# Shaping a minibinder against LptC

The target is LptC from Imperialibacter, the periplasmic protein of the LPS export ABC transporter: MSDMPLYEGPVMEIKDVVTLFSDSAKVRIRLEAPTQFEFENGDREFPDGVYIEFFEKDGTKSSTLRADRGEKNAKENLYKAEGNVVVISLLDGDELNTEELYWTPIKEEIFTDKFVTIRSEGEIHTGEGMTARQDFSSYSITKPTGTLTIDDPQ

The starting design is a 70-residue minibinder: DPRDEIPVFLRVDPARDADGREVYDVEIALPWWSLLLESWRFELTRFTVDSPEDGLRVLERRAAEIRALR

This is the structural model for those sequences.
Amino acid sequence: MSDMPLYEGPVMEIKDVVTLFSDSAKVRIRLEAPTQFEFENGDREFPDGVYIEFFEKDGTKSSTLRADRGEKNAKENLYKAEGNVVVISLLDGDELNTEELYWTPIKEEIFTDKFVTIRSEGEIHTGEGMTARQDFSSYSITKPTGTLTIDDPQ
Amino acid sequence: DPRDEIPVFLRVDPARDADGREVYDVEIALPWWSLLLESWRFELTRFTVDSPEDGLRVLERRAAEIRALR
């Protein structure tokens, strides 16, 4: 028995998933995915897209995150979003674009070591790496590379 | 201690998908007390499966995951 190959693929596939995470009777996170694979160790994958809404304690939706794919590492309680990652602050309209973003729900933080573009108040800030609050109320670009002014008359 | 018990809620509703096939809309709700955060946490998951047994299987997996977090 111990010399047989272990099956390491998903043990469950569920569709049209909506997951709400609440704290103290308040919804803090709403996660949506068309497809969710589940693995024996608790890992999850979202191969067909992932959309996440973040809420303040008062119920106000503060930011959203979308990506082409996602996964959850169960041991680390760490999410990874990949492919055309977009985070939008609904409070001020700031927008993050990157190709890869990690999210730690316990710390309420998002971060990446990849190139980022952040549009804020008519400017585009670029850099390598970023850490931010999940509500995008504050962010820090690790290695800033530039700032451009957006010309509106496209 | 009531915080050592995990009450669970499962709702399964028969439905039809866009092709007319019988499916099951499942809702699972699991409250639990987090020792780390010292608060009541709550996870509610809604999804669609082809059989009620798959819904129960997801519930059992969620409950086991939450017990491991306590």
């Amino acid at each position: 028995m111990s010399d047989m190959p272990l099956y390491e693929g998903p043990v469950m596939e569920i569709k049209d998933v909506v997951t709400l995470f609440s704290d103290s009777a308040k919804v803090r996170i709403r996660l949506e995915a068309p497809t969710q694979f589940e693995f024996e160790n608790g890992d999850r994958e979202f191969p067909d897209g992932v959309y996440i809404e973040f809420f303040e304690k008062d119920g106000t939706k503060s930011s959203t995150l979308r990506a082409d794919r996602g996964e959850k590492n169960a041991k680390e309680n760490l999410y990874k979003a990949e492919g055309n990652v977009v985070v939008i602050s609904l409070l001020d309209g700031d927008e993050l674009n990157t190709e890869e973003l990690y999210w730690t729900p316990i710390k309420e933080e998002i971060f990446t070591d990849k190139f980022v573009t952040i549009r804020s108040e008519g400017e585009i800030h670029t850099g390598e790496g970023m850490t931010a609050r999940q509500d995008f109320s504050s962010y820090s670009i690790t290695k800033p590379t530039g700032t451009l002014t957006i010309d509106d008359p496209q | 201690d009531p915080r050592d018990e995990i009450p669970v809620f499962l709702r399964v509703d028969p439905a039809r998908d866009a092709d007319g096939r019988e499916v099951y809309d499942v809702e699972i709700a699991l409250p639990w007390w987090s020792l780390l955060l010292e608060s009541w946490r709550f996870e509610l998951t809604r999804f669609t499966v082809d059989s009620p047994e798959d819904g129960l299987r997801v519930l059992e997996r969620r409950a086991a995951e939450i017990r491991a977090l306590r």

The binder's third strand pairs with the target backbone from Lys15 to Ser24, while its first helix meets target Met12, Glu38 and Arg44. All structures and binding outcomes here are computed estimates, and none has been measured.

Each candidate is made from the working design, the best so far, and compared with it. Residues belong to the binder unless marked as the target's.

## The paired strand and neighboring helix

With Ser39His, Arg41His and Val49Leu, does the binder become less sticky toward the target?

Yes, it is predicted to be far less sticky. Ser39 originally hydrogen-bonds to target Asp23, Arg41 forms a salt bridge with it, and Val49 grazes target Ile14. The candidate cannot be placed reliably, perhaps because mostly neutral histidines substitute poorly around that acidic residue.

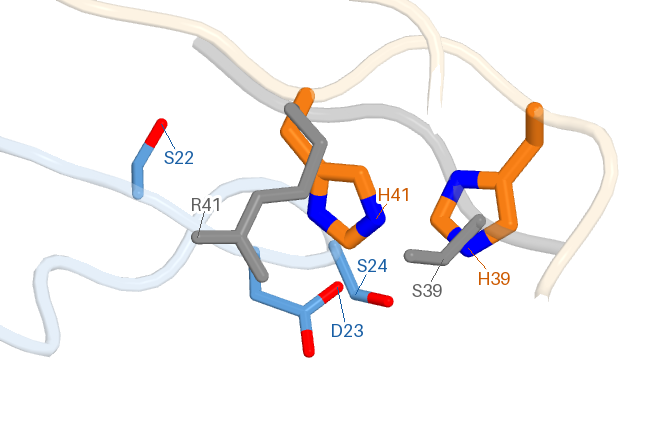
Arg41His and Ser39His, old side chains in gray and new in orange, beside target Ser22, Asp23 and Ser24 in blue. Here and below, any dashes link polar atoms that lie close in one sampled model; the discussion ignores those that don't recur across predictions.

What is the net effect of Arg46Trp, Phe47Val and Val49Ala?

A large net loss in predicted binding, with no dependable binding geometry. In the working design, Arg46 pairs backbones with target Val18, and Phe47 rests against target Ile14 and Val17. Shrinking positions 47 and 49 may uncover this hydrophobic patch, though the bulky tryptophan could also contribute.

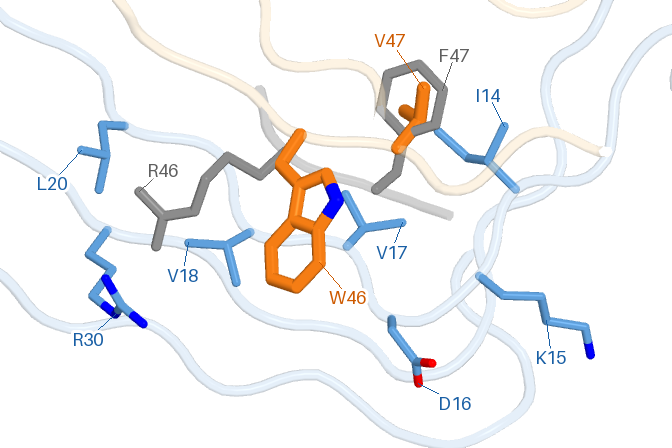
Arg46Trp and Phe47Val, overlaid on the earlier pose, near target Ile14, Val17, Val18 and Arg30.

What verdict would you give Arg41Gln with Arg62His?

Favorable: predicted binding rises greatly, and this becomes the working design. Gln41 trades the salt bridge to target Asp23 for a hydrogen bond. Arg62 bridges to target Glu38 but sits near the positive target Arg44, whereas His62 hydrogen-bonds to both. Relief of repulsion is plausible, although neither replacement is tested alone.

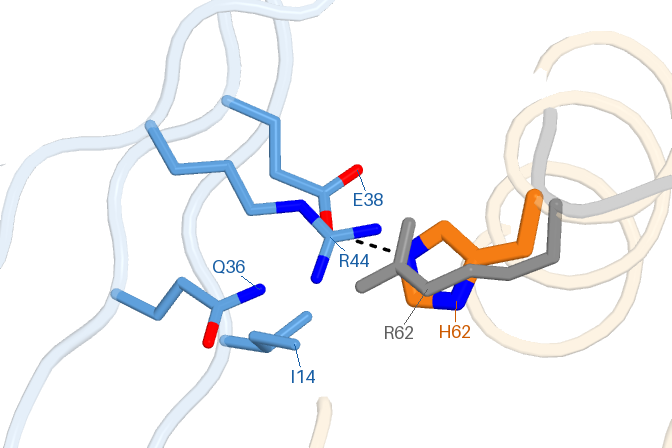
Arg62His among target Ile14, Gln36, Glu38 and Arg44.

Do Phe42Arg, Leu44Glu and Glu65Ala help or hurt?

They hurt predicted binding badly. Beforehand, positions 42 and 44 pair backbones with target Ser22 and Leu20, and Glu65 forms a salt bridge with target Arg44. Alanine cannot keep that bridge, but without a trustworthy model of the complex the cause stays open.

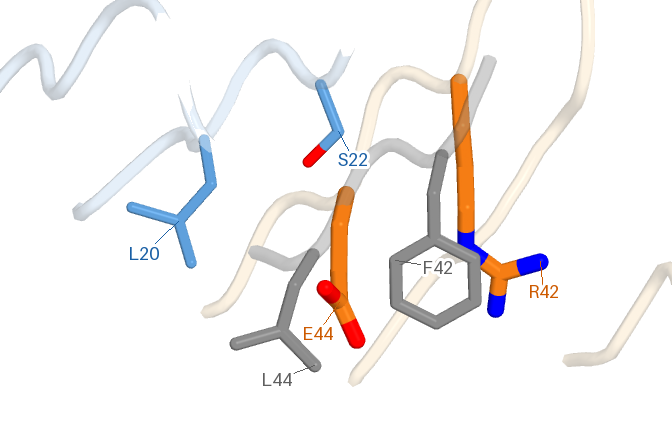
Leu44Glu and Phe42Arg beside target Leu20 and Ser22.

Do Leu37His, Ser39His and Trp40Pro make the binder less sticky?

Yes, much less, by prediction. Position 37 remains marginal, His39 loses the hydrogen bond to target Asp23, and Pro40 loses the backbone bond to target Ser24. Proline lacks an amide hydrogen and suits strands poorly, so this end of the pairing may fray.

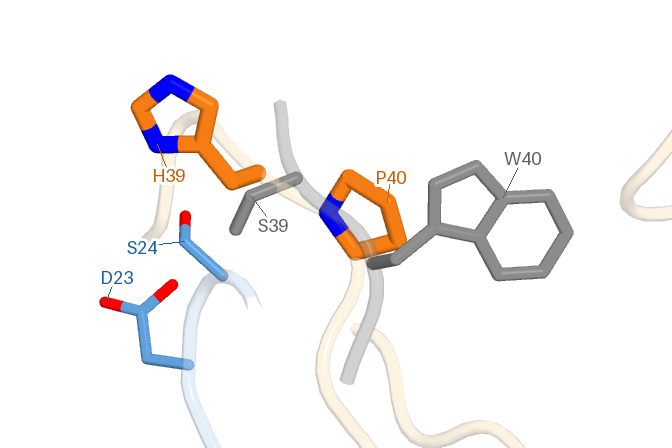
Trp40Pro and Ser39His near target Asp23 and Ser24.

What is the net result of Glu43His, Phe47His and Asp54Leu?

A large computed loss, leaving the binder's placement uncertain. Glu43 normally lies against target Thr19 and Phe21, Phe47 against target Ile14 and Val17, and Asp54 against target Met12. A polar histidine may suit Phe47's hydrophobic surroundings poorly, but any of the replacements could matter.

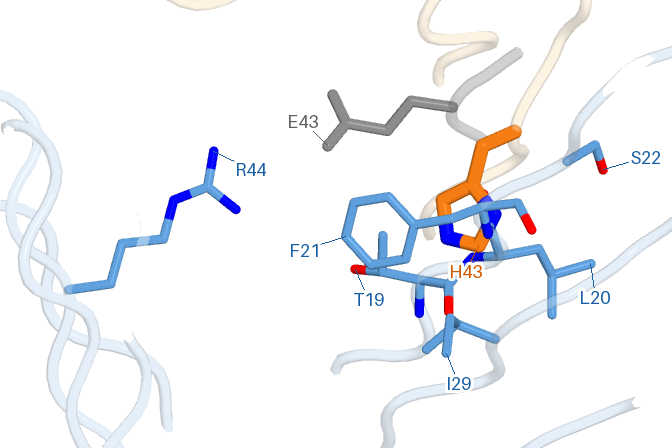
Glu43His, overlaid on the earlier pose, near target Thr19, Phe21 and Arg44.

How would you judge Phe42Arg with Glu65Ala?

Unfavorable: predicted binding falls steeply, and no convincing complex emerges. Arginine could in principle retain Phe42's backbone bond to target Ser22, while alanine removes an acid near target Arg44. Both replacements make the binder more positive, which may be costly in this setting.

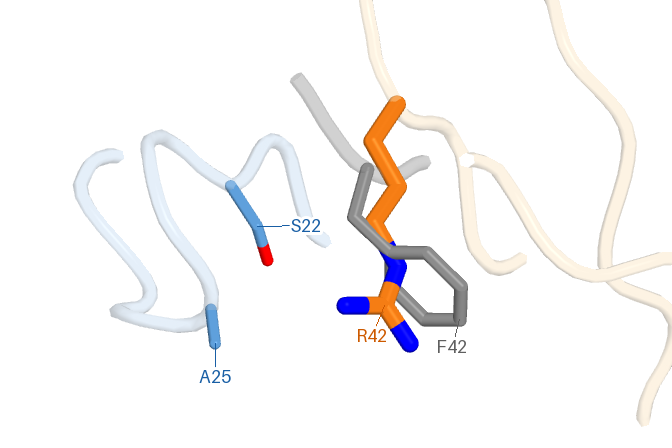
Phe42Arg near target Ser22 and Ala25.

Does Phe42Arg with Arg61Leu help or hurt?

It helps predicted binding, and both replacements enter the working design. Arg42 keeps the backbone bond to target Ser22. Position 61 exchanges a salt bridge to target Glu38 and a hydrogen bond to the target Phe39 backbone for nonpolar contact with target Val11 and Met12. Glu65 also gains a salt bridge to target Lys72. The new hydrophobic fit may outweigh the lost polar bonds.

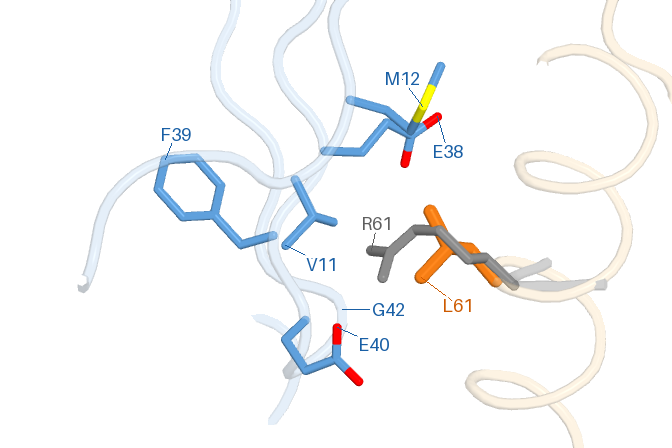
Arg61Leu among target Val11, Met12, Glu38 and Phe39.

## The helix end and the loop

Is the binder less sticky with Arg42Tyr and Glu65Asp?

Yes, it is modelled as less sticky. Tyr42 keeps the backbone bond to target Ser22 and adds contact there. Asp65, however, loses the salt bridges to target Arg44 and Lys72, probably because aspartate has a shorter reach.

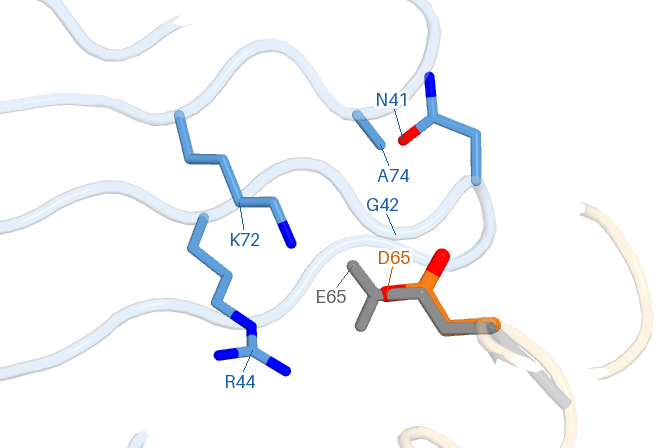
Glu65Asp near target Gly42, Arg44 and Lys72.

What net change follows Leu36Glu with Glu65Ala?

A large loss in expected binding. Loop residue Leu36 leans on target Ile106, whereas the charged Glu36 finds no lasting partner. Ala65 gives up the bridges to target Arg44 and Lys72. Loosening two separate regions at once may explain the drop.

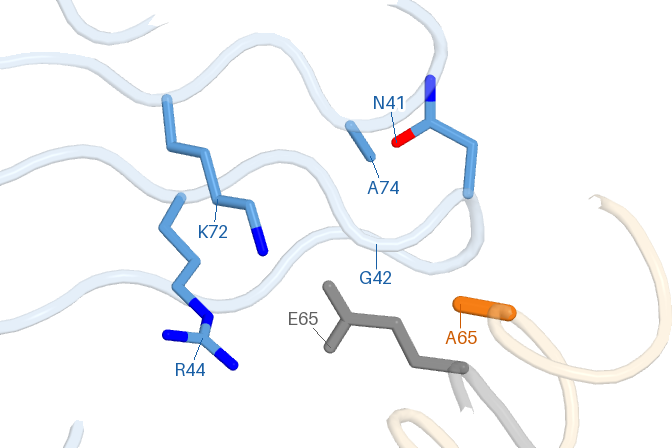
Glu65Ala near target Asn41, Gly42, Arg44 and Lys72.

## Side chains along the strand

What is your verdict on Leu44Trp, Phe47Tyr and Val49Leu?

Unfavorable: computed binding drops sharply, with no reliable docked arrangement. The original residues fit against target Leu20, Val17 and Ile14. Every replacement is larger, so crowding is a reasonable suspicion.

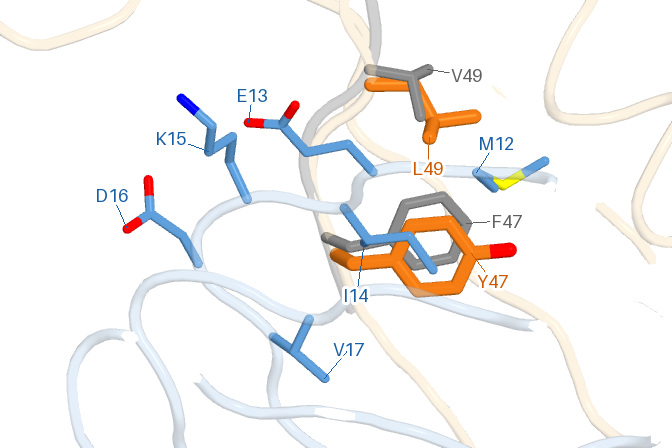
Phe47Tyr and Val49Leu near target Met12, Ile14 and Val17.

Do Arg42Thr and Leu44Phe help or hurt?

Neither: predicted binding is about the same, and the working design stays. The backbone bonds to target Ser22 and Leu20 survive, and Phe44 contacts target Leu20 as leucine does. Bonding through the backbone may give these positions some freedom of side chain.

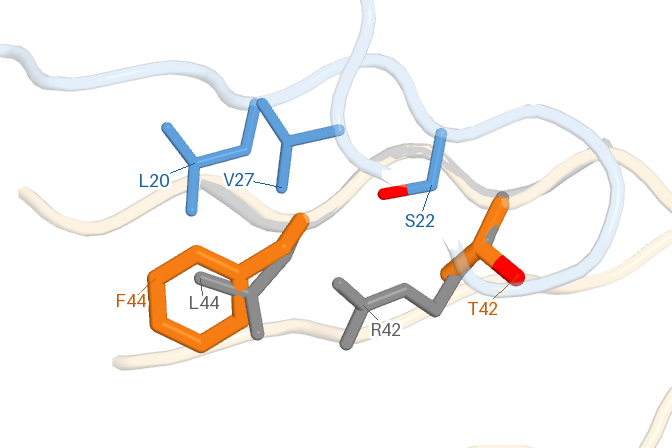
Leu44Phe and Arg42Thr beside target Leu20, Ser22 and Val27.

## The helix face and the strand together

Do Thr45His and His62Trp leave the binder less sticky?

Yes, far less in the prediction. His45 gains a hydrogen bond to target Thr19, and Trp62 keeps one to target Glu38 while reaching target Ile14. Despite further new contacts, Ser39, Trp40 and Gln41 lose their hydrogen bonds to target Asp23 and Ser24. The added bulk may shift the binder and unfasten that end of the strand.

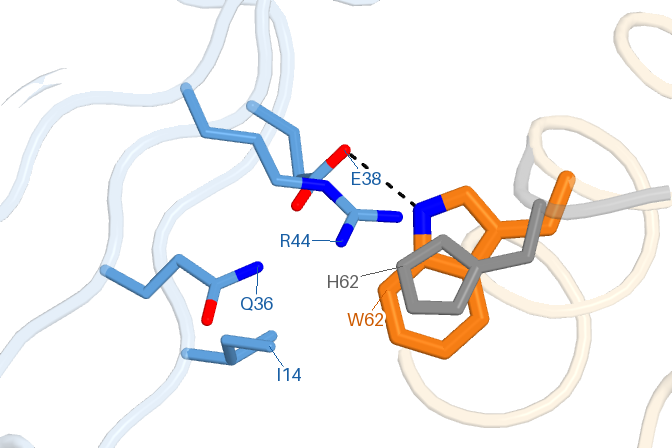
His62Trp among target Ile14, Gln36, Glu38 and Arg44.

What is the net effect of His62Arg with Glu65Ala?

A large predicted loss. Arg62 regains its salt bridge to target Glu38 but brings positive charge back beside target Arg44, just as Ala65 removes a compensating acid. Trp40 also loses its backbone bond to target Ser24. New hydrogen bonds from Thr45 and Thr48 apparently cannot offset this.

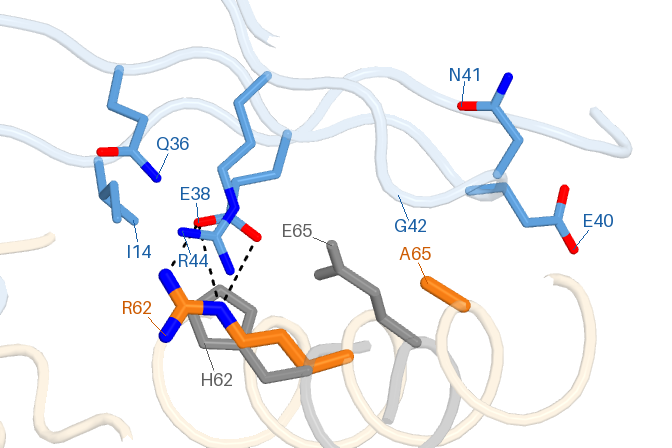
His62Arg and Glu65Ala near target Glu38, Gly42 and Arg44.

What verdict do Leu44Val and Phe47Lys earn?

Unfavorable: modelled binding goes far down, and the binder settles into no credible position. In the working design, Leu44 lies against target Leu20 and Phe47 covers target Ile14 and Val17. Lysine would bring a charge to that nonpolar patch, a likely mismatch, though the shorter valine may share the blame.

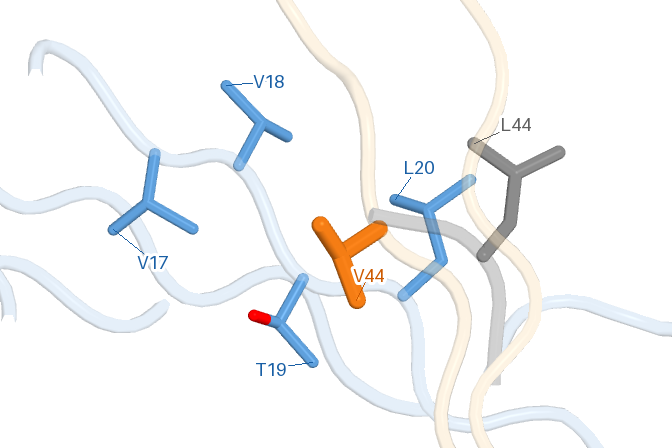
Leu44Val beside target Val17, Val18, Thr19 and Leu20.

Do Arg42Asp and Leu61Gln help or hurt?

They hurt, with a steep fall in computed binding. Asp42 preserves the backbone bond to target Ser22. Gln61 leaves target Val11 and Met12 to hydrogen-bond with the backbone of target Phe39 and Glu40. His62 gains a hydrogen bond to target Arg44, while Glu65 ends up near the like-charged target Glu38. This again suggests that nonpolar contact serves position 61 better, although Asp42 may also be costly.

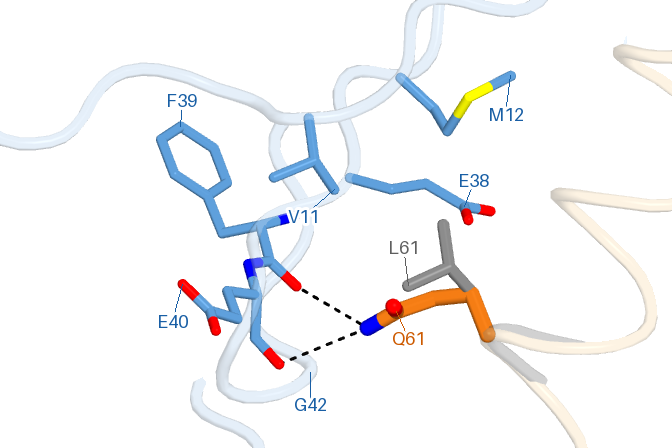
Leu61Gln among target Val11, Met12, Phe39 and Glu40.

With Arg42Asp and His62Arg, does the binder become less sticky?

Yes, it is expected to be far less sticky. Asp42 still pairs backbones with target Ser22, but neighboring Gln41 loses its hydrogen bond to target Asp23. Arg62 turns the hydrogen bond to target Glu38 into a salt bridge while approaching the positive target Arg44. Repulsion there may be responsible, as may an added acid near target Asp23.

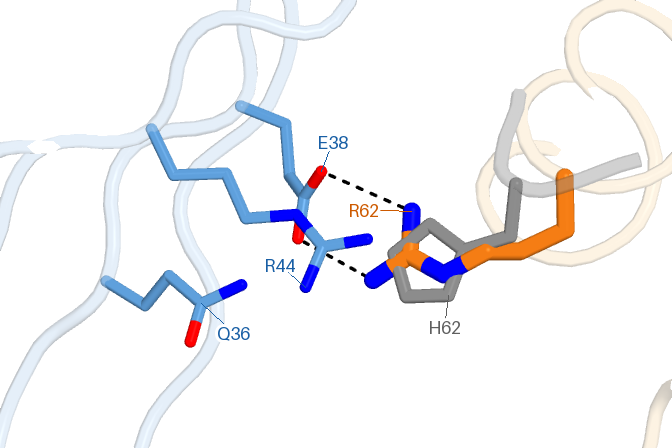
His62Arg among target Gln36, Glu38 and Arg44.

What is the net effect of Pro31Arg, Leu44Glu and Glu65Ala?

A net gain in predicted binding, and all three enter the working design. Position 31, on the second strand, has no consistent target partner before or after. Glu44 keeps both the backbone bond and the contact with target Leu20. Ala65 loses the salt bridges to target Arg44 and Lys72 and only brushes target Gly42. These contacts do not explain the gain. Leu44Glu and Glu65Ala also appear in an earlier losing candidate that lacks Leu61 and Arg31, so their effect may depend on the surrounding sequence.

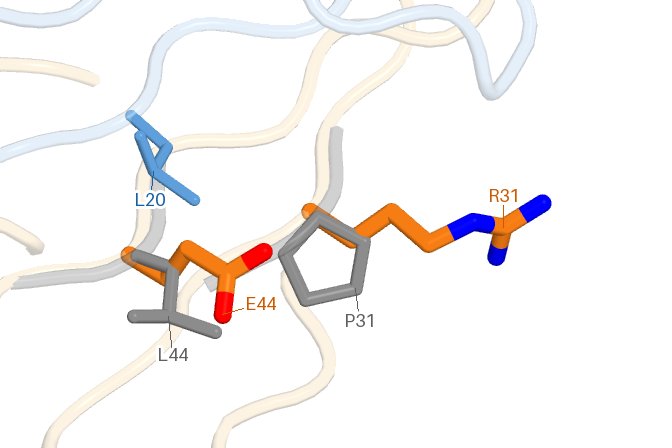
Leu44Glu and Pro31Arg, shown with target Leu20.

## The whole interface

The best design carries Pro31Arg, Arg41Gln, Phe42Arg, Leu44Glu, Arg61Leu, Arg62His and Glu65Ala. It is predicted to bind far better than the start, and its interface is modelled with confidence.

Its sequence is: DPRDEIPVFLRVDPARDADGREVYDVEIALRWWSLLLESWQREETRFTVDSPEDGLRVLELHAAAIRALR

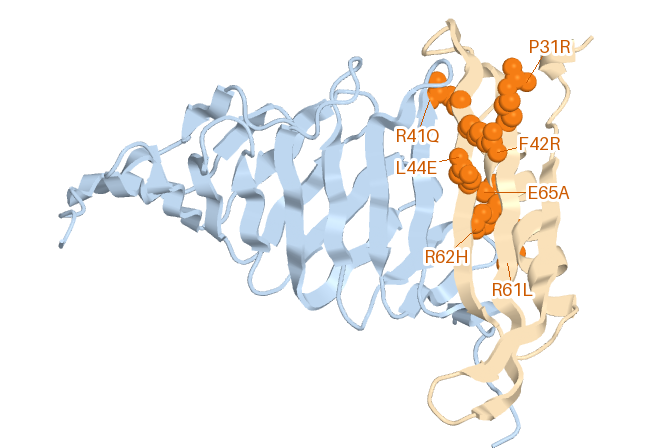
The final complex, with the target in pale blue, the binder in pale orange and the side chains that differ from the start as orange spheres.

## What LptC wants from a binder

The predictions favor an unbroken strand pairing, with positions 40, 42, 44, 46 and 48 bonded to the target backbone. Along it, they favor neutral hydrogen-bonding residues, Ser39 and Gln41, at target Asp23, and Glu43 across target Thr19 and Phe21, within reach of target Arg44. Nonpolar Phe47 and Val49 cover the patch around target Ile14, and loop leucines 36 and 37 meet target Ile106.

On the helix, the predictions favor a nonpolar Leu61 against target Val11, with Asp54, Arg57 and Val58 around target Met12. A moderately sized, mostly neutral His62 suits the space between target Glu38 and Arg44. Positions 42 and 44 accept several kinds of side chain, and Glu65's salt bridges are dispensable in at least one setting.

Because replacements always come in groups, the cautions are inferences. The predictions disfavor replacing Phe47, putting proline in the paired strand, placing an acid at 36 or 42, making 61 polar, and using arginine or tryptophan at 62.